# Binder replacements against a bacterial PHP domain-containing protein

Target, a bacterial PHP domain-containing protein (possibly a single domain of it): MNVIQTFRRGGILKLDLHTHCMEATGMVAYPSIDLVRKIVKRVNDRGLDGIAITEHDDKEYGFRVKKIVDKSLDSQILIIPGREITVKEMGWAEMVELFLPNGSTFRFLPHPSYPYPGDDGFEYDMNLLQGIEIGNALHDRQINKKRVKEISKKYNLILLKNSDAHTLDEIGSFHNEISLEELYLFTKYSLG

Starting minibinder, 64 residues: GLSDEELEELIKKYVSKFVKEGFSAEEAFDETVKELKKNGVSEEEIIKNPNLILKIIFAERRAQ

Here is the predicted structure of the unmutated complex.
């Protein structure tokens, strides 16, 4: 058991849930321990408890980073593997999937833009989602915050703010204060 | 049935009670569901809105 850092189910964590660390580190698919140390250092420097690693169409990179952090770096930070994919059922919008420690999958709509859910019949399969980005440090000026708040209320989605980091310097520019318990419970009761 | 606003207010009432009594998030959810059923809210209507109940629970816990 790693005693340096413990991620309690109910404890509030500072999490950036949308990062592209493979892209930020030169598209090296099998990162060295030294490269992962650079990611961990940036997360620590930002005062975060952890990040999600959400590469485009690639769920494996995040697991590789998590393995190195947990086996070789004493689980200093929480790594949540994930991916960012384009989804037909959401009108070909992007969707982020987070593969949570308990084995469940938390899904959110990143950097929403026109057409929004509810516009022109884009309400299909909203039961897949548990969250929506109201803040995205890279694309923040493109997000209609009023519309996102309306969608969050209508579909009972968690409002999230994340970096969408594509460089190490961008990691943690936005973050959330949220517990694993909240993430887990929203996935537990999401019936589709 | 209740309007969306009426249902939300009823959920807030029970959630506030159970959170103040020290119930865990999962316990508060379960007890709120029981109280909604006692007030005639259908199982179908409750199943339709589990995330609303959770949003209110975590909002209340943040306010505590």

The site centres on a target helix that presents hydrophobic Leu185, Phe186 and Tyr189, bordered by charged Glu181, Glu182 and Lys188. A neighbouring target loop carries Asn156 and Leu157. The binder starts with its helix 4 across this surface and its helix 2 beside target Lys188 and Tyr189. All structures here are predicted, and every outcome is computed from the modelled interface rather than measured.

## 1. p.Phe29His/p.Arg61Lys

For p.Phe29His/p.Arg61Lys, the model expects binding to fall relative to the starting design. In binder helix 2, His29 rests against target Tyr189 as phenylalanine does. In helix 4, Arg61 forms a salt bridge with target Glu181, whereas the shorter lysine finds no lasting partner. The lost bridge is a plausible cause, although the replacements are not separated. The starting design remains the current lead.

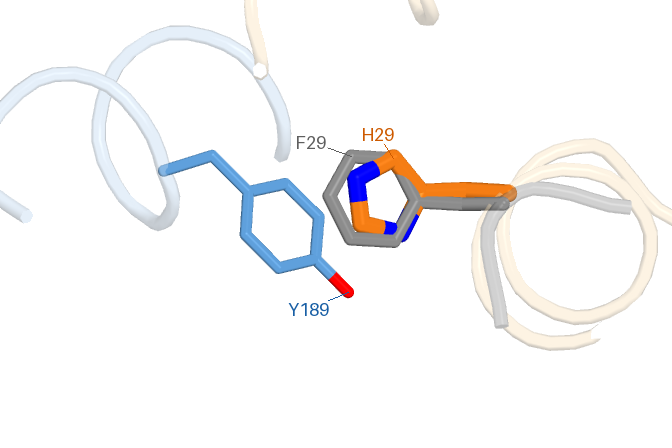
Binder p.Phe29His beside target Tyr189, with the old side chain gray, the new one orange and the target blue. These views use one predicted model apiece and draw its polar contacts as dashes; the description keeps to bonds found in a majority of the models.

## 2. p.Val33Ile/p.Lys55Leu

The predicted affinity of p.Val33Ile/p.Lys55Leu trails that of the current lead by a wide margin. Binder Val33, in helix 2, has no persistent target contact. Lys55, in helix 4, hydrogen-bonds to target Ser152 and the Leu157 backbone while lying against Asn156, Leu157 and Phe186. A leucine side chain cannot make those bonds, but the mutant cannot be placed reliably, so the cause stays open. Neither replacement is kept.

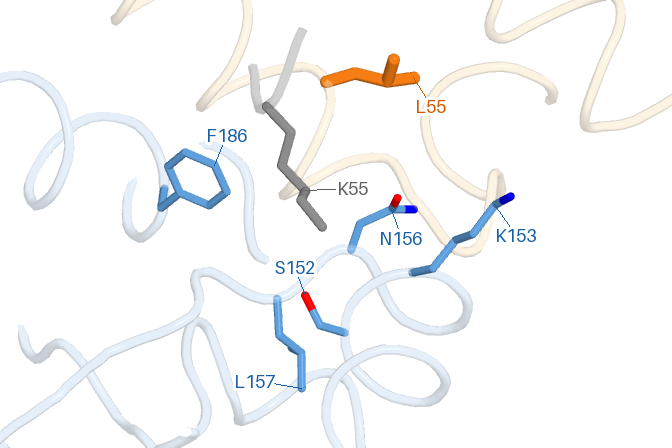
Binder p.Lys55Leu, overlaid on the earlier design's pose, with target Ser152, Lys153, Asn156, Leu157 and Phe186.

## 3. p.Ile47Leu

The replacement p.Ile47Leu leaves the design about as good a binder in the model. Either isomer at this helix 3 position only grazes target Leu191, so rearranging the branch probably matters little. The current lead keeps isoleucine.

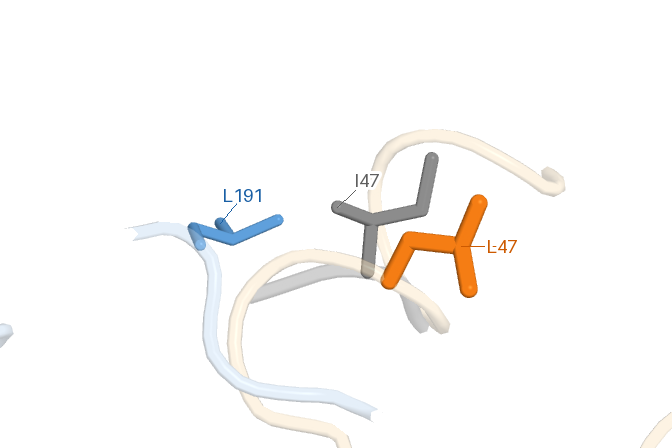
Binder p.Ile47Leu near target Leu191.

## 4. p.Ile47Leu/p.Asn51Arg

Against the current lead, p.Ile47Leu/p.Asn51Arg is predicted to win on binding. Binder Leu47 stays peripheral, brushing target Gly192. In helix 4, Asn51 touches only target Phe186. Arg51 keeps that contact, adds Ser190, and hydrogen-bonds to the target backbone at Asn127, Leu129, Phe186 and Tyr189. Binder Glu26 also settles against target Leu185.

Since p.Ile47Leu alone is neutral, arginine probably supplies the gain, its long side chain carrying hydrogen-bond donors to carbonyls beyond asparagine's reach. Both replacements go forward.

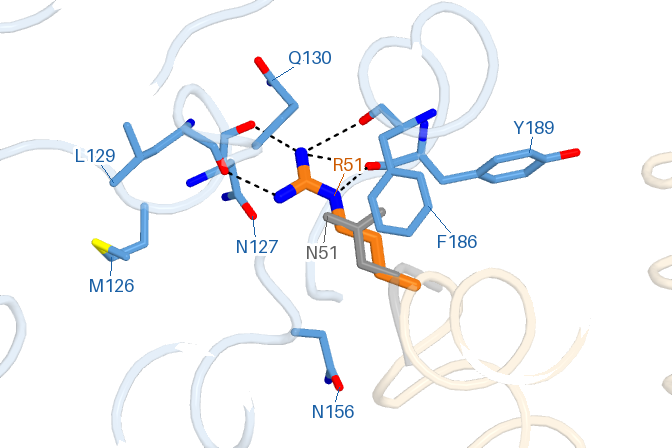
Binder p.Asn51Arg among target residues including Asn127, Leu129, Phe186 and Tyr189.

## 5. p.Glu26Lys/p.Arg51Met

With p.Glu26Lys/p.Arg51Met, binding is expected to fall sharply. In binder helix 2, Glu26 touches target Leu185 and pairs with Lys188, whereas Lys26 sets a positive charge beside that same lysine. Met51 lies against target Asn156, Phe186 and Ser190 but makes none of arginine's backbone hydrogen bonds. Repulsion and lost bonds may both contribute, and the mutant is dropped.

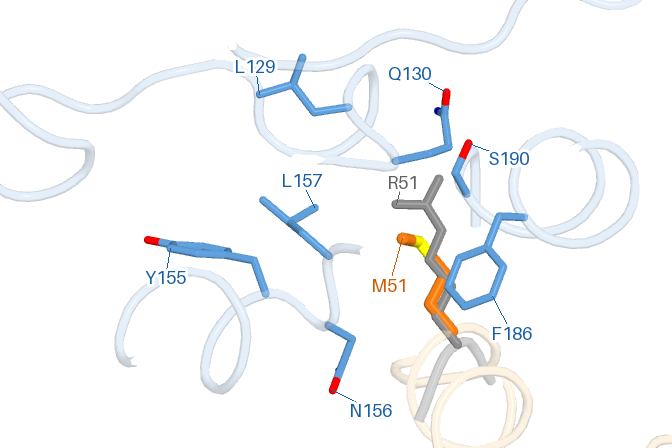
Binder p.Arg51Met with target residues including Leu129, Asn156, Phe186 and Ser190.

## 6. p.Leu54Thr

The computed affinity conferred by p.Leu54Thr exceeds that of the current lead. Leu54, in binder helix 4, covers target Leu185, Phe186 and Tyr189. Threonine gives up Tyr189 but hydrogen-bonds to the Leu185 backbone. Binder Phe29 now reaches target Leu185 and Lys188, and binder Asp30 pairs with Lys188, although Arg51 and Lys55 shed some contacts. The smaller side chain may let helix 2 sit closer to the target. Thr54 is retained.

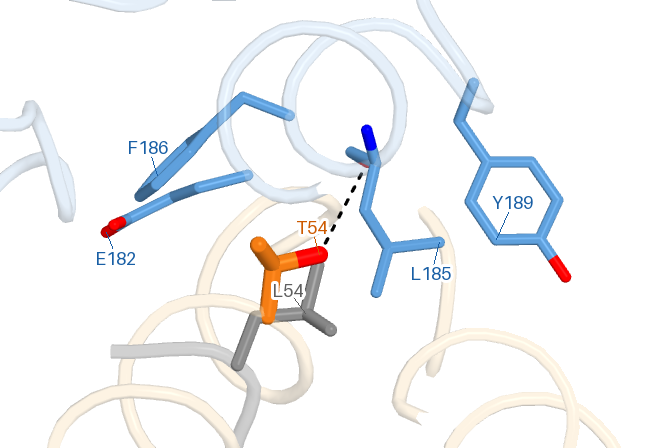
Binder p.Leu54Thr facing target Glu182, Leu185, Phe186 and Tyr189.

## 7. p.Lys55Leu

On its own, p.Lys55Leu leaves a far weaker predicted binder. In the current lead, Lys55 lies along target Asn156 and hydrogen-bonds to it. Leucine removes that polar link, but with no trustworthy arrangement of the mutant complex, the contacts cannot establish the cause. The current lead stands.

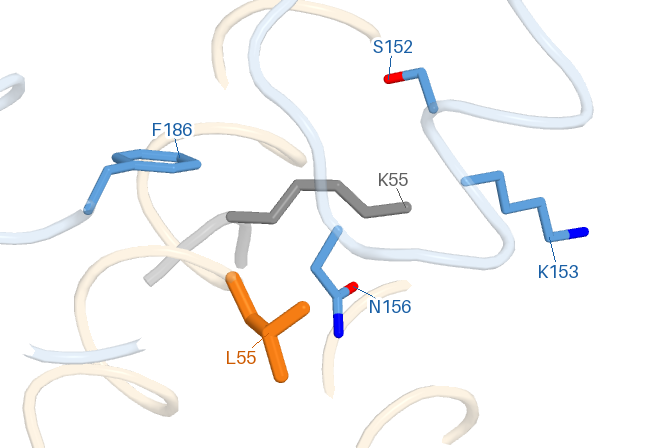
Binder p.Lys55Leu with target Ser152, Lys153, Asn156 and Phe186.

## 8. p.Phe29His/p.Lys55Leu

In the model, p.Phe29His/p.Lys55Leu likely beats the current lead on binding. Binder His29 preserves phenylalanine's contacts with target Leu185, Lys188 and Tyr189. Leu55 loses the hydrogen bond to target Asn156 but nestles among Asn156, Leu157, Ile158 and Phe186, a largely nonpolar setting that suits it. Binder Ser24 and the Glu26 backbone gain hydrogen bonds to target Glu181, despite the like charges this brings together, while binder Glu26 and Asp30 release target Lys188.

This mutant differs from mutant 7 only at position 29, so histidine appears to make Leu55 useful, perhaps by changing how helix 2 seats. Both replacements enter the current lead.

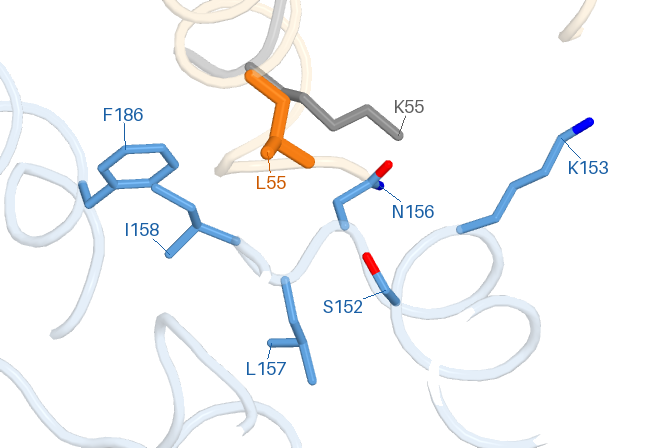
Binder p.Lys55Leu with target residues including Asn156, Leu157, Ile158 and Phe186.

## 9. p.Asn49Gln/p.Glu60Trp

For p.Asn49Gln/p.Glu60Trp, the model expects a steep drop in binding. Binder Asn49 hydrogen-bonds from a loop to target Asn156, while Glu60 in helix 4 has no regular target partner. The longer glutamine could spoil that bond, or the bulky tryptophan could interfere, but the mutant's placement is too uncertain to tell. Both are discarded.

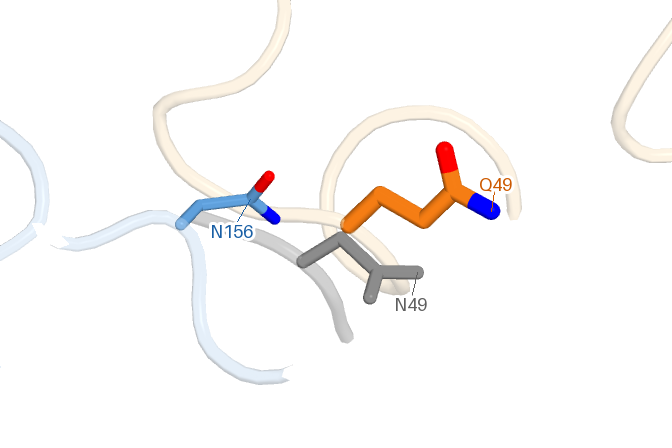
Binder p.Asn49Gln beside target Asn156.

## 10. p.Thr54Leu

The modelled affinity with p.Thr54Leu falls far short of the current lead's. Binder Thr54 sits against target Leu185 and Phe186, and restoring leucine yields no dependable docking. Threonine no longer shows its backbone hydrogen bond in the current lead, which suggests that its compact size is what matters. Thr54 stays.

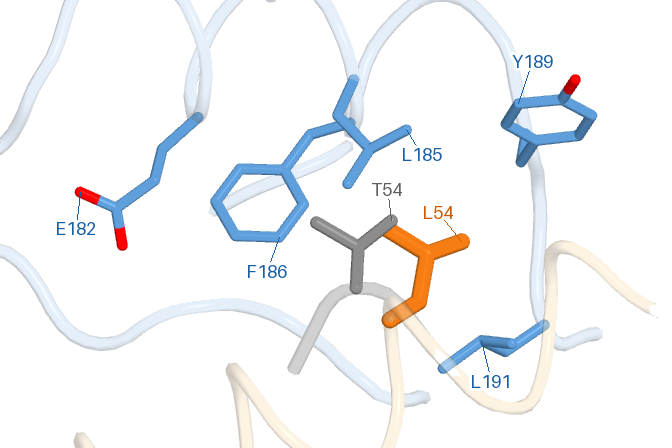
Binder p.Thr54Leu with target Glu182, Leu185, Phe186, Tyr189 and Leu191.

## 11. p.Lys12Ala

The replacement p.Lys12Ala is predicted to leave a much weaker binder. Neither residue at this helix 1 position holds a contact with the target, yet the binder shifts. Its Leu55 leaves target Leu157, its Phe58 leaves Glu182, and its Arg61 loses a hydrogen bond to the Gly10 backbone. The contacts do not explain why the shift occurs. Lys12 is kept.

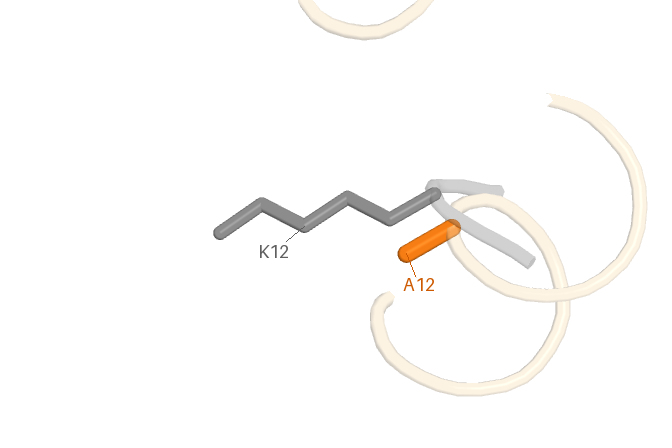
Binder p.Lys12Ala, with no target residue near enough to draw.

## 12. p.Ala25Leu

Against the current lead, p.Ala25Leu likely ties on computed binding. Both residues at this helix 2 position touch target Glu181 and bond to it through their own backbone, and leucine also reaches Glu182. Binder Glu26 and Asp30 regain salt bridges to target Lys188, but Ser24 and Glu26 lose their bonds to target Glu181, and Glu26 its bridge to target Arg9. The exchanges seem to cancel, and Ala25 remains.

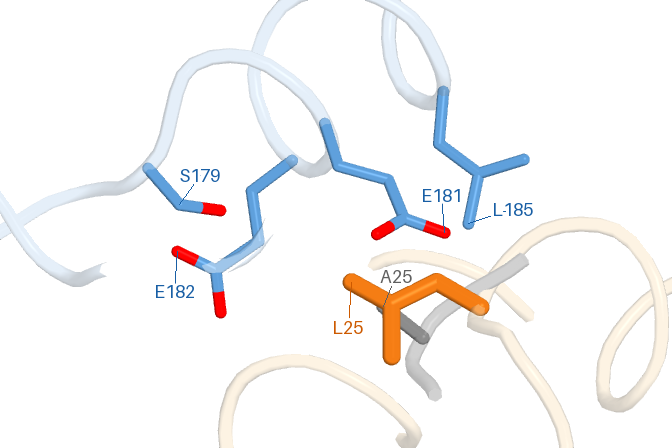
Binder p.Ala25Leu near target Ser179, Glu181, Glu182 and Leu185.

## 13. p.His29Arg

With p.His29Arg, the model expects binding to decline. Binder His29 lies against target Leu185, Lys188 and Tyr189. Arginine forfeits that packing and brings a positive charge near Lys188, while binder Leu55 slips off target Leu157. A compact, mostly neutral ring appears to fit this surface better, and His29 stays.

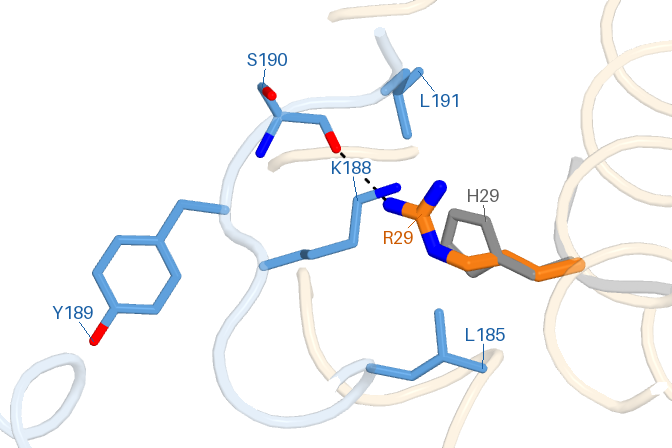
Binder p.His29Arg with target residues including Leu185, Lys188 and Tyr189.

## 14. p.Pro50Ser/p.Thr54Leu

The predicted affinity of p.Pro50Ser/p.Thr54Leu lies far below that of the current lead. Ser50, in the binder loop before helix 4, keeps proline's contact with target Tyr189. Leu54 adds Tyr189 to its Leu185 and Phe186 contacts, but the binder moves, breaking the links from its Ser24 and Glu26 to target Glu181 and from Glu26 to target Arg9. Given mutant 10, leucine's bulk could account for the loss, leaving serine's share unknown. Neither is adopted.

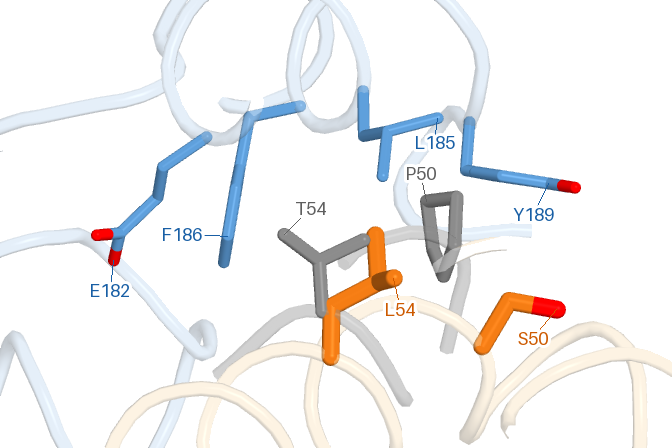
Binder p.Pro50Ser/p.Thr54Leu with target Glu182, Leu185, Phe186 and Tyr189.

## 15. p.His29Arg/p.Pro50Ala

The pair p.His29Arg/p.Pro50Ala leaves a weaker binder in the model. Binder Arg29 touches and hydrogen-bonds to target Tyr189 but loses histidine's contacts with Leu185 and Lys188. Ala50 meets Tyr189 as proline does, while binder Arg51 trades its hold on target Gln130 and Asn156 for the Met126 backbone. Reduced packing at position 29 would fit both arginine mutants, though alanine may contribute. The current lead is unchanged.

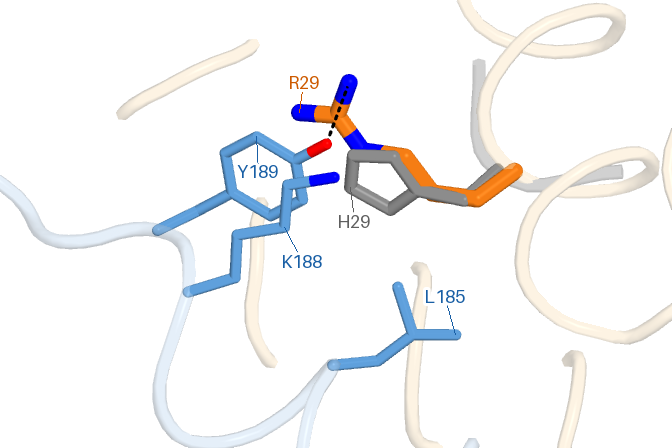
Binder p.His29Arg beside target Leu185, Lys188 and Tyr189.

## The final design

The best design is mutant 8, which carries p.Phe29His/p.Ile47Leu/p.Asn51Arg/p.Leu54Thr/p.Lys55Leu. Its interface is modelled with confidence, and its predicted binding is far better than that of the starting design.

Final sequence: GLSDEELEELIKKYVSKFVKEGFSAEEAHDETVKELKKNGVSEEEILKNPRLITLIIFAERRAQ

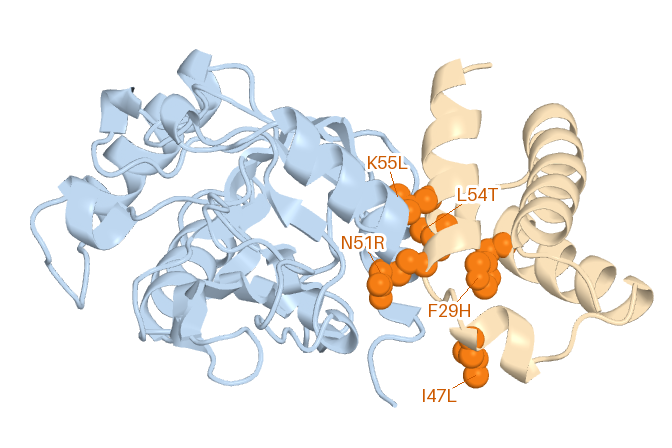
The whole final complex, with the target pale blue, the binder pale orange and side chains that differ from the start as orange spheres.

## What this target wants from a binder

The predictions favor a closely fitted helix 4 over target Leu185, Phe186 and Ile158. On the binder, that means compact threonine at 54 and leucine at 55, alongside the aromatic Phe58. Leu55 is favored only in the company of His29, whose ring covers target Leu185, Lys188 and Tyr189.

Around this core, the predictions favor polar anchors, notably a long hydrogen-bond donor at binder position 51, where arginine ends up reaching the target backbone at Leu129, Tyr155 and Asn156. The final model also pairs binder Asn49 with target Asn156, binder Arg61 and Arg62 with target Glu182, binder Glu26 with target Arg9, and the start of helix 2 with target Glu181, though these links are not tested individually.

The predictions disfavor leucine at binder position 54, arginine at 29, Leu55 alongside Phe29, and alanine at 12 despite its lack of target contact. Lys26 with Met51, and Gln49 with Trp60, are disfavored as pairs. A replacement that lowers predicted binding alone can still be worth trying beside another.